Student: How does a minibinder grip a site that mixes exposed strand backbone, greasy side chains and scattered charges?

Tutor: Backbone groups need hydrogen-bond partners, while nonpolar surfaces need covering without stranding a charge. Our target is a discoidin domain-containing protein from Bacteroides uniformis. All structures and binding effects here are calculated, and only experiments could confirm them.

Student: The target sequence is: MLTARLFDGEKPIGKSLHLRTDYHKGIGKKITYAPGGRYYQHKEVYKGGGDAGLLDGLRGGKSYMDGRWQDFCPNDLDAIIDLGEVTAIHRVMANFMQIRTPQVFLPAKVEVWASVDGKNFTLLGSDICSEEEAGKDVIFRDFGWIGTPTEARYVRFHAIQGKKQFLFTDEIVIQ

The starting binder, our first parent, is: RERIDGREYVVFRARLREPRSGRRLELVVAVPAEELDLSDEASRALLAIARSFAASQGARIAESRGLELLEVTS

Here is the predicted structure of the unmutated complex.
């Protein structure tokens, strides 16, 4: 629901951008990445809104070069999100793309963990990439956990590499 | 807030300038006000995100077109 367009005076230049905005409980919250992550390895455009870009409420389109996607290569995406207070959550999901030619692949598995104290984490669920999905040339797939409402302050989102190539995701949605 | 075609928007503007000519361009970022409740933390966070997007996208446009990013306003 966000629109953007470049103008020269009153004259529009180029096309309007229409960015889907998703409100969720994680927007603007603190996110910390595990040591050894490589999500700023390439161009500025792959930064996807910087360190907080996976919690900025802005969704990506079909191109990993559209400025909304963050890359992780060759290491896993392994992040902890501090919600700031104990919050009831029932869904944690992130969208990943696969485009085989530029070596952008789905994770092999996503694990979602929760904690109330930041020390003791409980596995909420895992989501395994199927052989069929892994074999597709182009696919966009949500990975994560959906379940019974659970009290959590800290959420760990761990996308485990399959090919140790590029993982691209745009937002970690916590609902 | 700005009203466009009878609808209310919160608008952020990134102002750009071509150094040699002084030609000015403006990136206009608009968020529908109907979806916002300023007493709500989530709505304020989305507005902060829209302002940040105006700045980052403005900088990206400035780099790609050889322009100077002057300011971001609302």
């Amino acid at each position: 629901m966000l629109t953007a367009r470049l103008f020269d005076g009153e004259k529009p230049i180029g096309k309007s951008l229409h960015l889907r905005t998703d409100y969720h409980k994680g927007i603007g919250k603190k996110i910390t990445y595990a040591p050894g992550g490589r999500y700023y390895q390439h161009k500025e455009v792959y930064k996807g809104g910087g360190d907080a870009g996976l919690l900025d409420g802005l969704r990506g389109g079909k191109s990993y070069m559209d400025g909304r996607w963050q890359d992780f290569c060759p290491n896993d995406l392994d992040a902890i999100i501090d919600l700031g207070e104990v919050t009831a959550i029932h869904r944690v999901m992130a969208n990943f793309m696969q485009i085989r030619t530029p070596q952008v692949f789905l994770p092999a598995k996503v694990e979602v963990w929760a904690s109330v104290d930041g020390k003791n984490f409980t596995l909420l669920g895992s989501d395994i990439c199927s052989e069929e999905e892994a074999g597709k040339d182009v696919i966009f797939r949500d990975f994560g956990w959906i379940g019974t409402p659970t009290e959590a302050r800290y959420v760990r989102f761990h996308a485990i590499q399959g090919k140790k190539q590029f993982l691209f995701t745009d937002e970690i949605v916590i609902q | 807030r700005e009203r466009i075609d009878g609808r209310e928007y919160v608008v952020f503007r990134a102002r750009l300038r071509e150094p040699r000519s002084g030609r000015r361009l403006e990136l206009v970022v608009a968020v529908p006000a109907e979806e916002l409740d300023l007493s709500d933390e989530a709505s304020r966070a989305l507005l902060a995100i829209a302002r940040s997007f105006a700045a980052s996208q403005g900088a990206r446009i400035a780099e790609s077109r050889g322009l100077e990013l002057l300011e971001v306003t609302s």

Its third strand pairs with the target's backbone, and its helix lies alongside. What about mutating the binder with R24Y+P32W+A42W? R24 grazes target F7, D8 and G9, P32 grazes target M1, and A42 rests against target Y23.

Tutor: That variant is a poorer predicted binder. W42 spreads across target T21, D22 and Y23, but Y24 only brushes D8 and W32 finds no lasting partner. Binder E63 also nears target E44, so repulsion may contribute.

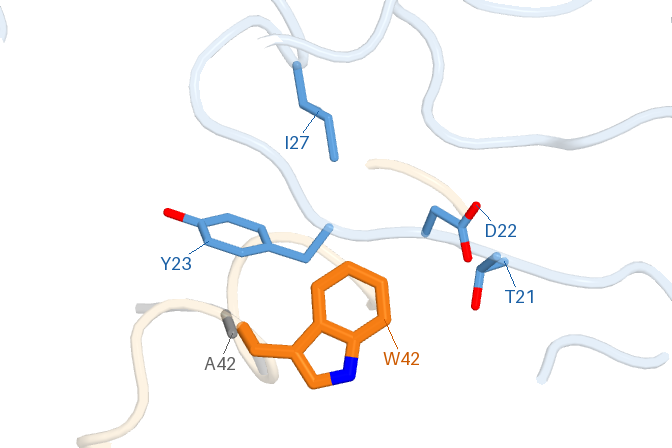
Binder A42W near target T21, D22, Y23 and I27, with the old binder overlaid on the new pose: old side chain gray, new orange, target residues blue. Only one of the repeated predictions is pictured each time, with dashes for its possible hydrogen bonds; the description keeps to bonds found in a majority of the models.

Student: And F53S? This helix phenylalanine nestles against target L2, L19 and L58.

Tutor: It is predicted to weaken binding, and no reliable pose emerges. Small, polar serine presumably leaves those leucines uncovered.

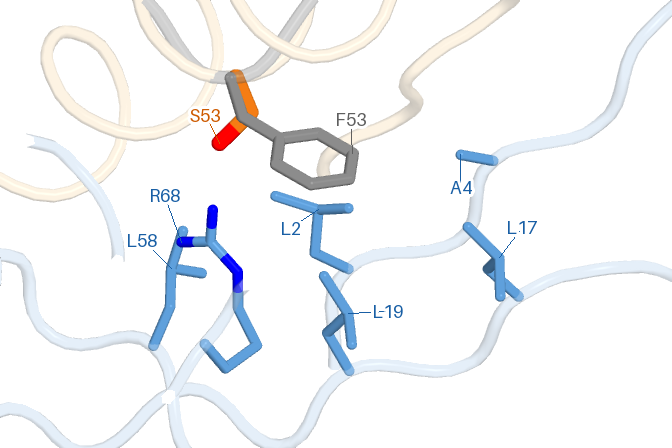
Binder F53S overlaid on the parent's pose, near target L2, L19 and L58.

Student: Could proline take over those leucine contacts, in F53P?

Tutor: This is predicted to be very damaging, with the placement uncertain. Proline lacks the ring's reach and probably disrupts the helix too.

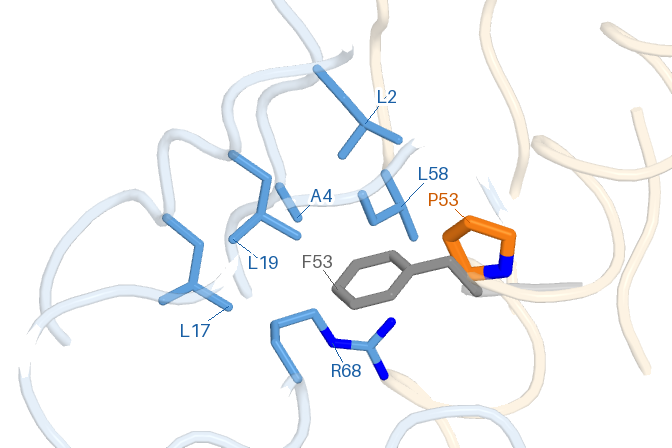
Binder F53P overlaid on the parent's pose, near target L2, L19 and L58.

Student: What of R24W+R65Y? R24 skims the target around D8, and R65 leans on target L6.

Tutor: The variant is predicted to bind far more weakly and has no dependable pose. Rigid rings may fit badly where flexible arginines sat, though either mutation could be responsible.

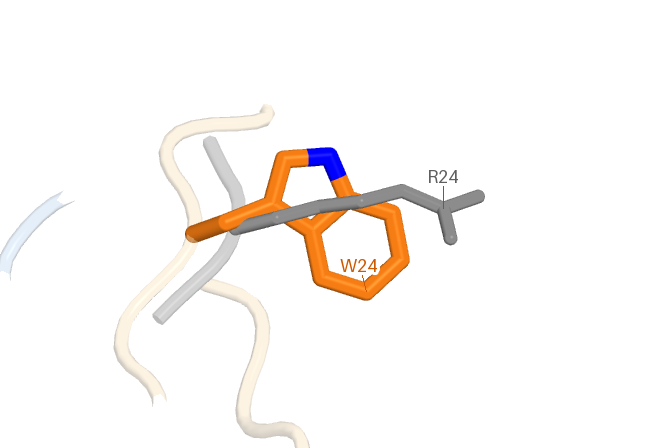
Binder R24W, with no target residue close enough to draw.

Student: Does F53I suit target L2, L19 and L58, which the phenylalanine covers?

Tutor: It is a much poorer predicted binder, without a trustworthy placement. Hydrophobicity alone seems insufficient, since short, branched isoleucine probably cannot span the patch.

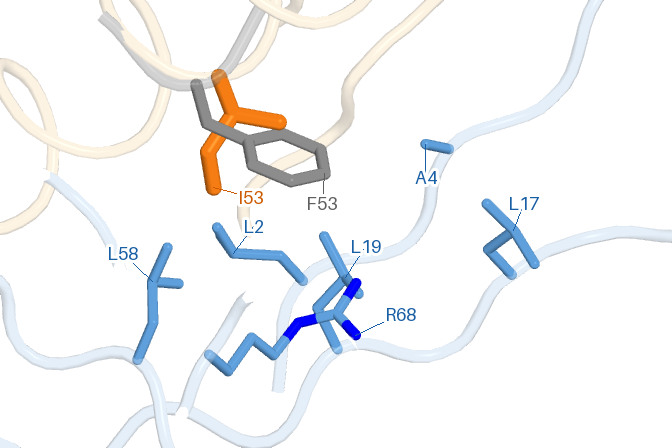
Binder F53I near target L2, L19 and L58.

Student: How about E41D, at a helix position with no persistent target contact?

Tutor: It is predicted to be tolerated, leaving the parent in place. D41 just brushes target Y23, and keeping the charge likely makes the change mild.

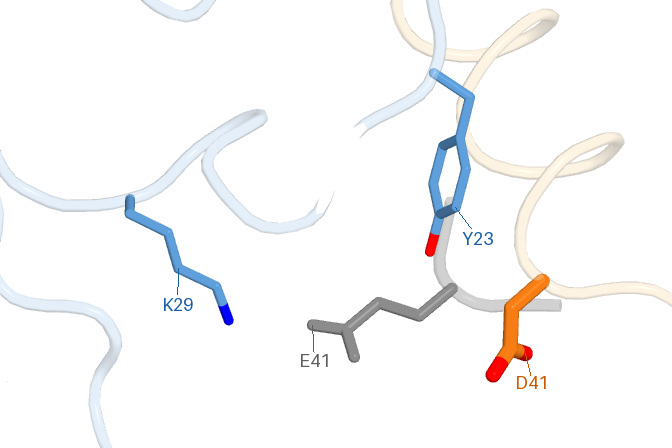
Binder E41D near target Y23 and K29.

Student: Take E26S+P32L+E35P. E26 makes a backbone hydrogen bond with target F7, P32 grazes target M1, and loop residue E35 has no regular partner.

Tutor: Predicted binding is about the same. S26 keeps its bond, L32 gains a backbone bond to M1, and P35 brushes target Y23. Binder V31 and A45 pick up target L2 and I27 respectively, while F53 trades target L58 for L17. These shifts apparently bring no net benefit.

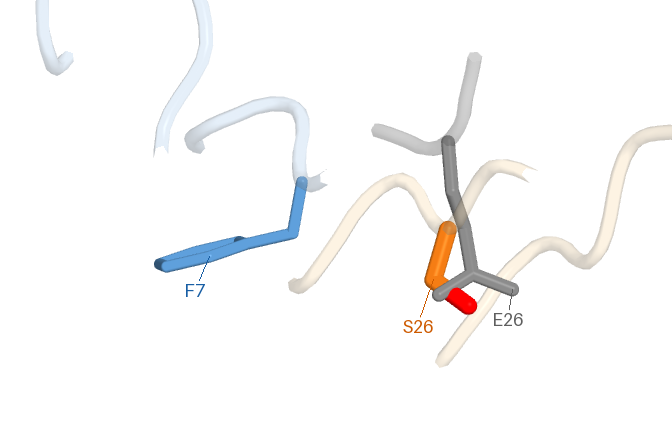
Binder E26S beside target F7.

Student: What if E26K reverses the charge at that backbone link to target F7?

Tutor: It too is predicted to be tolerated, so the parent stays. K26 keeps the link, lies against F7 and forms a salt bridge with target E10. Binder R24 gains a backbone bond to target G9, while L27 loses target R5. Exposed salt bridges often add little because water competes.

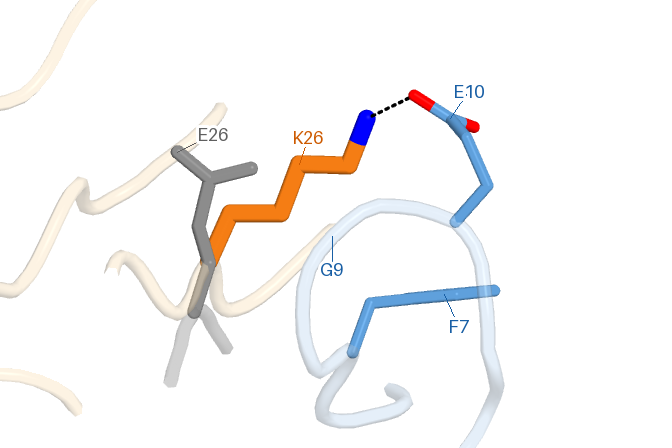
Binder E26K with target F7, G9 and E10.

Student: And L27G+I49L? Binder L27 sits against target R5 and L6, and I49 against target L58.

Tutor: That is predicted to weaken binding greatly, leaving the pose unresolved. Glycine probably removes packing and loosens the strand, although I49L may share the blame.

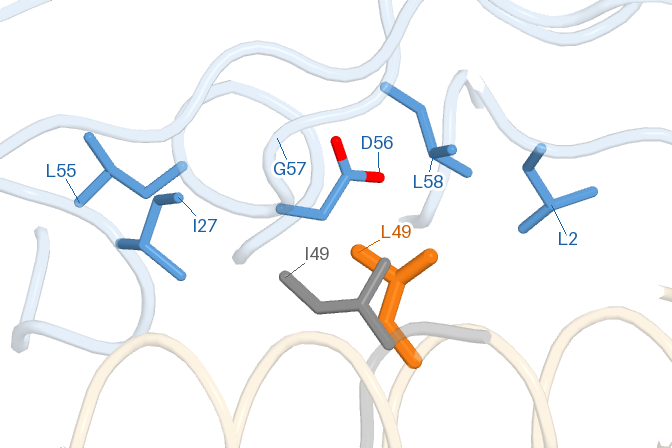
Binder I49L near target I27, G57 and L58.

Student: Consider L25F+L27F+A30L. L25 contacts target L6, D8 and I13, L27 meets target R5 and L6, and A30 bonds to the backbone of target T3.

Tutor: This is a better predicted binder and becomes the parent. F25 keeps D8 and I13, F27 extends to target A4 and L17, and L30 retains the backbone bond. Binder V31 and L46 replace V29 and F53 against target L2, and R24 bonds to target G9. The rings plausibly cover the strand's nonpolar flank more fully, but no mutation can be credited alone.

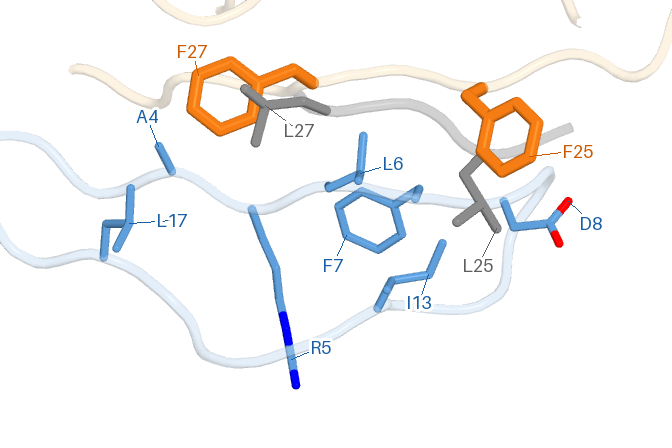
Binder L25F+L27F near target A4, R5, L6, D8, I13 and L17.

Student: What about F25Y+A45S? F25 lies against target D8 and I13, and A45 now against target Y23.

Tutor: The variant is predicted to bind more weakly. Y25 keeps both partners, while S45 merely grazes target I27. Binder R60 moves away from like-charged target R68, which should help, so perhaps the cost lies in shielding new hydroxyls from water.

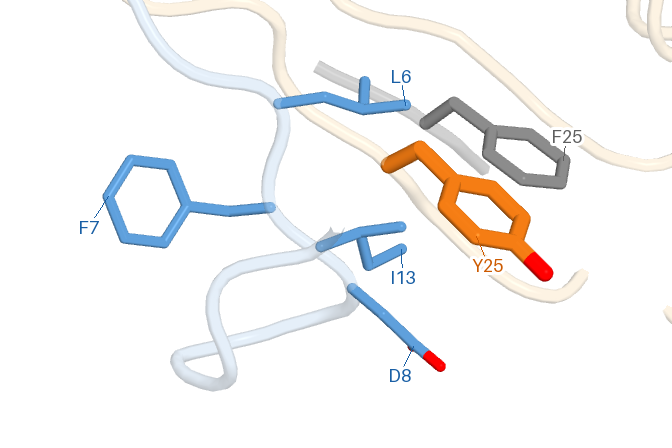
Binder F25Y near target L6, F7, D8 and I13.

Student: How does F53I fare in this parent, where F53 covers target L19 and L58?

Tutor: Again it is predicted to be severely damaging, with no convincing pose. The ring's breadth seems to matter in both backgrounds.

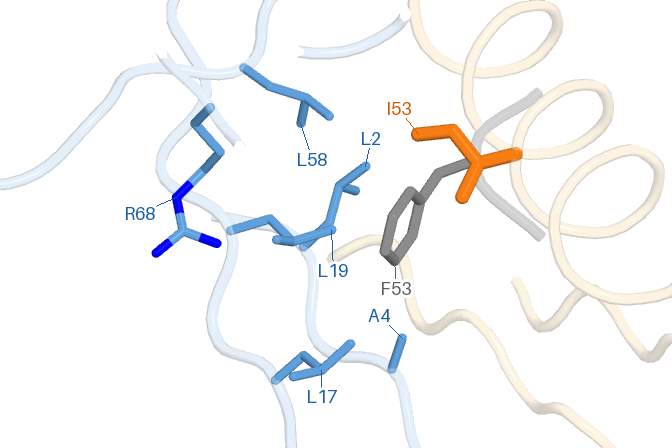
Binder F53I near target L17, L19 and L58.

Student: And A42E+A45G, when both alanines touch target Y23?

Tutor: The pair is predicted to strengthen binding and is carried forward. E42 still lies against Y23, G45 hardly reaches it, and binder L46 leaves target L2. Glycine may give the tyrosine room while glutamate's methylene groups flank it, though the contacts leave this unsettled.

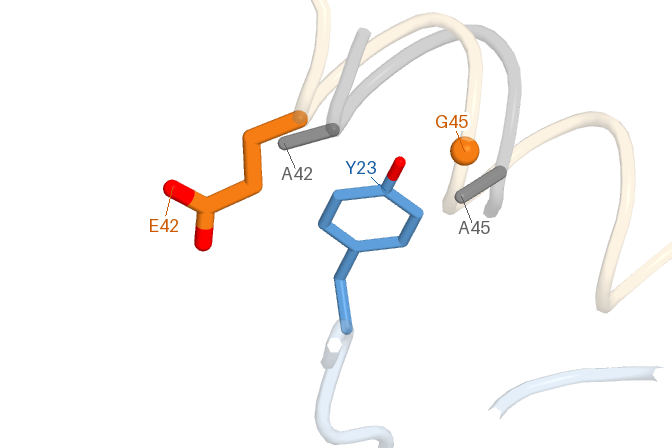
Binder A42E+A45G beside target Y23.

Student: What happens with L16W+V29N? L16, on the second strand, lightly touches target L6, and V29 skims target L2, T3 and A4.

Tutor: It is a far poorer predicted binder whose position cannot be trusted. Tryptophan might crowd the binder's fold, or asparagine might destabilize the pairing strand.

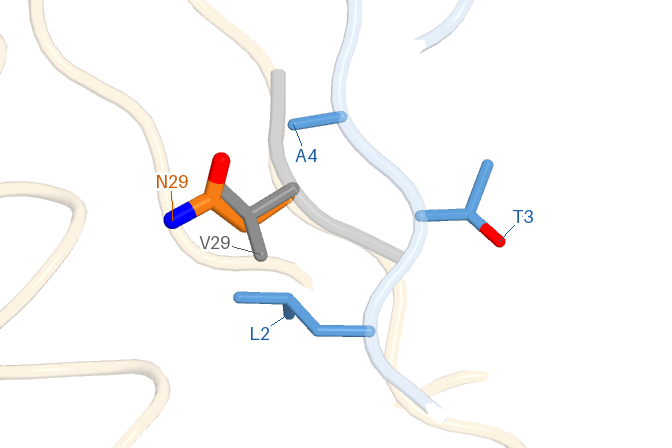
Binder V29N near target L2, T3 and A4.

Student: How about L46I, where the helix leucine presses against target T21?

Tutor: That variant is predicted to bind more tightly and becomes the parent. I46 only grazes T21, while binder R60 gains contact with target G49. The different branching may reseat the helix, but the contacts give no clear explanation.

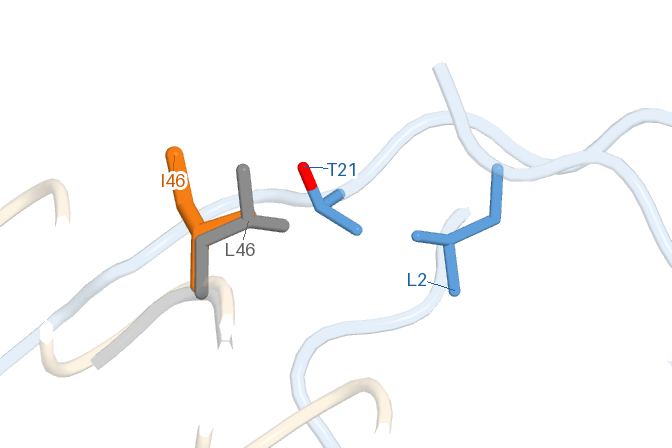
Binder L46I near target L2 and T21.

Student: Take E26Y+V28E+I49H. E26 bonds to the backbone of target F7, V28 bonds to target R5 and lies against F7, and I49 meets target I27, G57 and L58.

Tutor: Together they are predicted to weaken binding sharply, and no credible pose results. Polar groups replacing nonpolar contacts at 28 and 49 are plausible culprits.

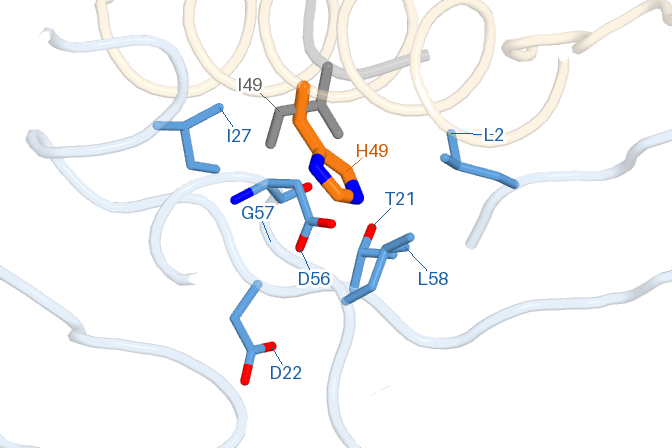
Binder I49H near target I27, G57 and L58.

Student: What does E26L do, given that E26 holds target F7 through its backbone?

Tutor: It is predicted to be tolerated, and the parent stays. The bond persists, as with serine and lysine, presumably because it needs no particular side chain.

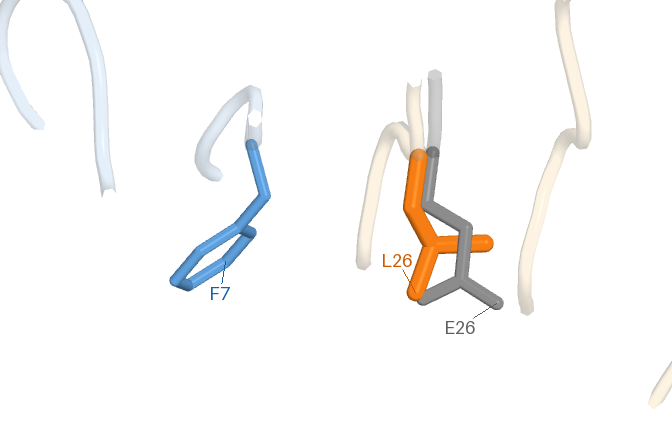
Binder E26L beside target F7.

Student: And E34S, in a loop with no sustained target contact?

Tutor: Predicted binding is essentially unchanged. S34 also finds no partner, probably remaining in solvent.

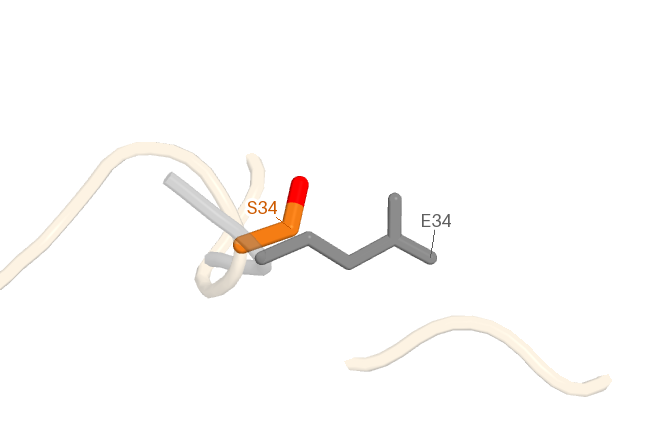
Binder E34S, with no target residue near enough to show.

Student: Which design comes out best overall?

Tutor: The one carrying L25F+L27F+A30L+A42E+A45G+L46I, a far better predicted binder than the start, with a confidently modelled interface. Its sequence is: RERIDGREYVVFRARLREPRSGRRFEFVVLVPAEELDLSDEESRGILAIARSFAASQGARIAESRGLELLEVTS

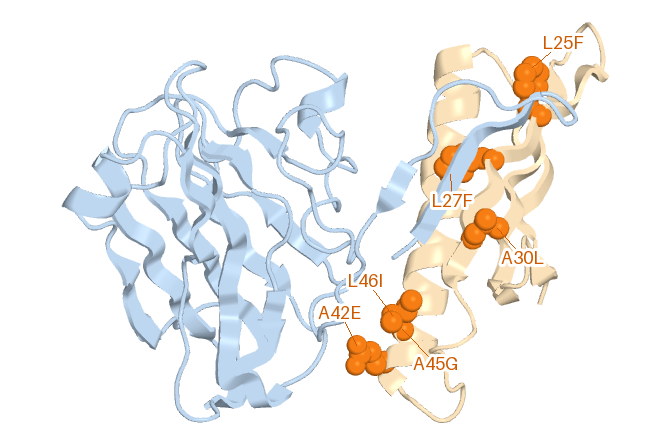
The final complex, with the target pale blue, the binder pale orange and side chains differing from the start as orange spheres.

Student: So what does this target want from a binder?

Tutor: The predictions favor a strand whose positions 24, 26, 28 and 30 hydrogen-bond to the backbone of target G9, F7, R5 and T3, with binder R23 pairing with target D8. They favor phenylalanines at 25 and 27, introduced together with L30, over the target's nonpolar flank, and valines at 28, 29 and 31.

On the helix, they favor F53 against target L19 and L58, nonpolar I49 near target I27 and L58, and I46. Around target Y23, the preferred design has E41, E42 and a tiny residue at 45, while binder I61 and R65 cover target L6.

Positions 26 and 34 appear permissive. The predictions argue against smaller residues at 53 and, less certainly because those mutations come in groups, against glycine at 27, large rings at 24 or polar residues at 28, 29 and 49.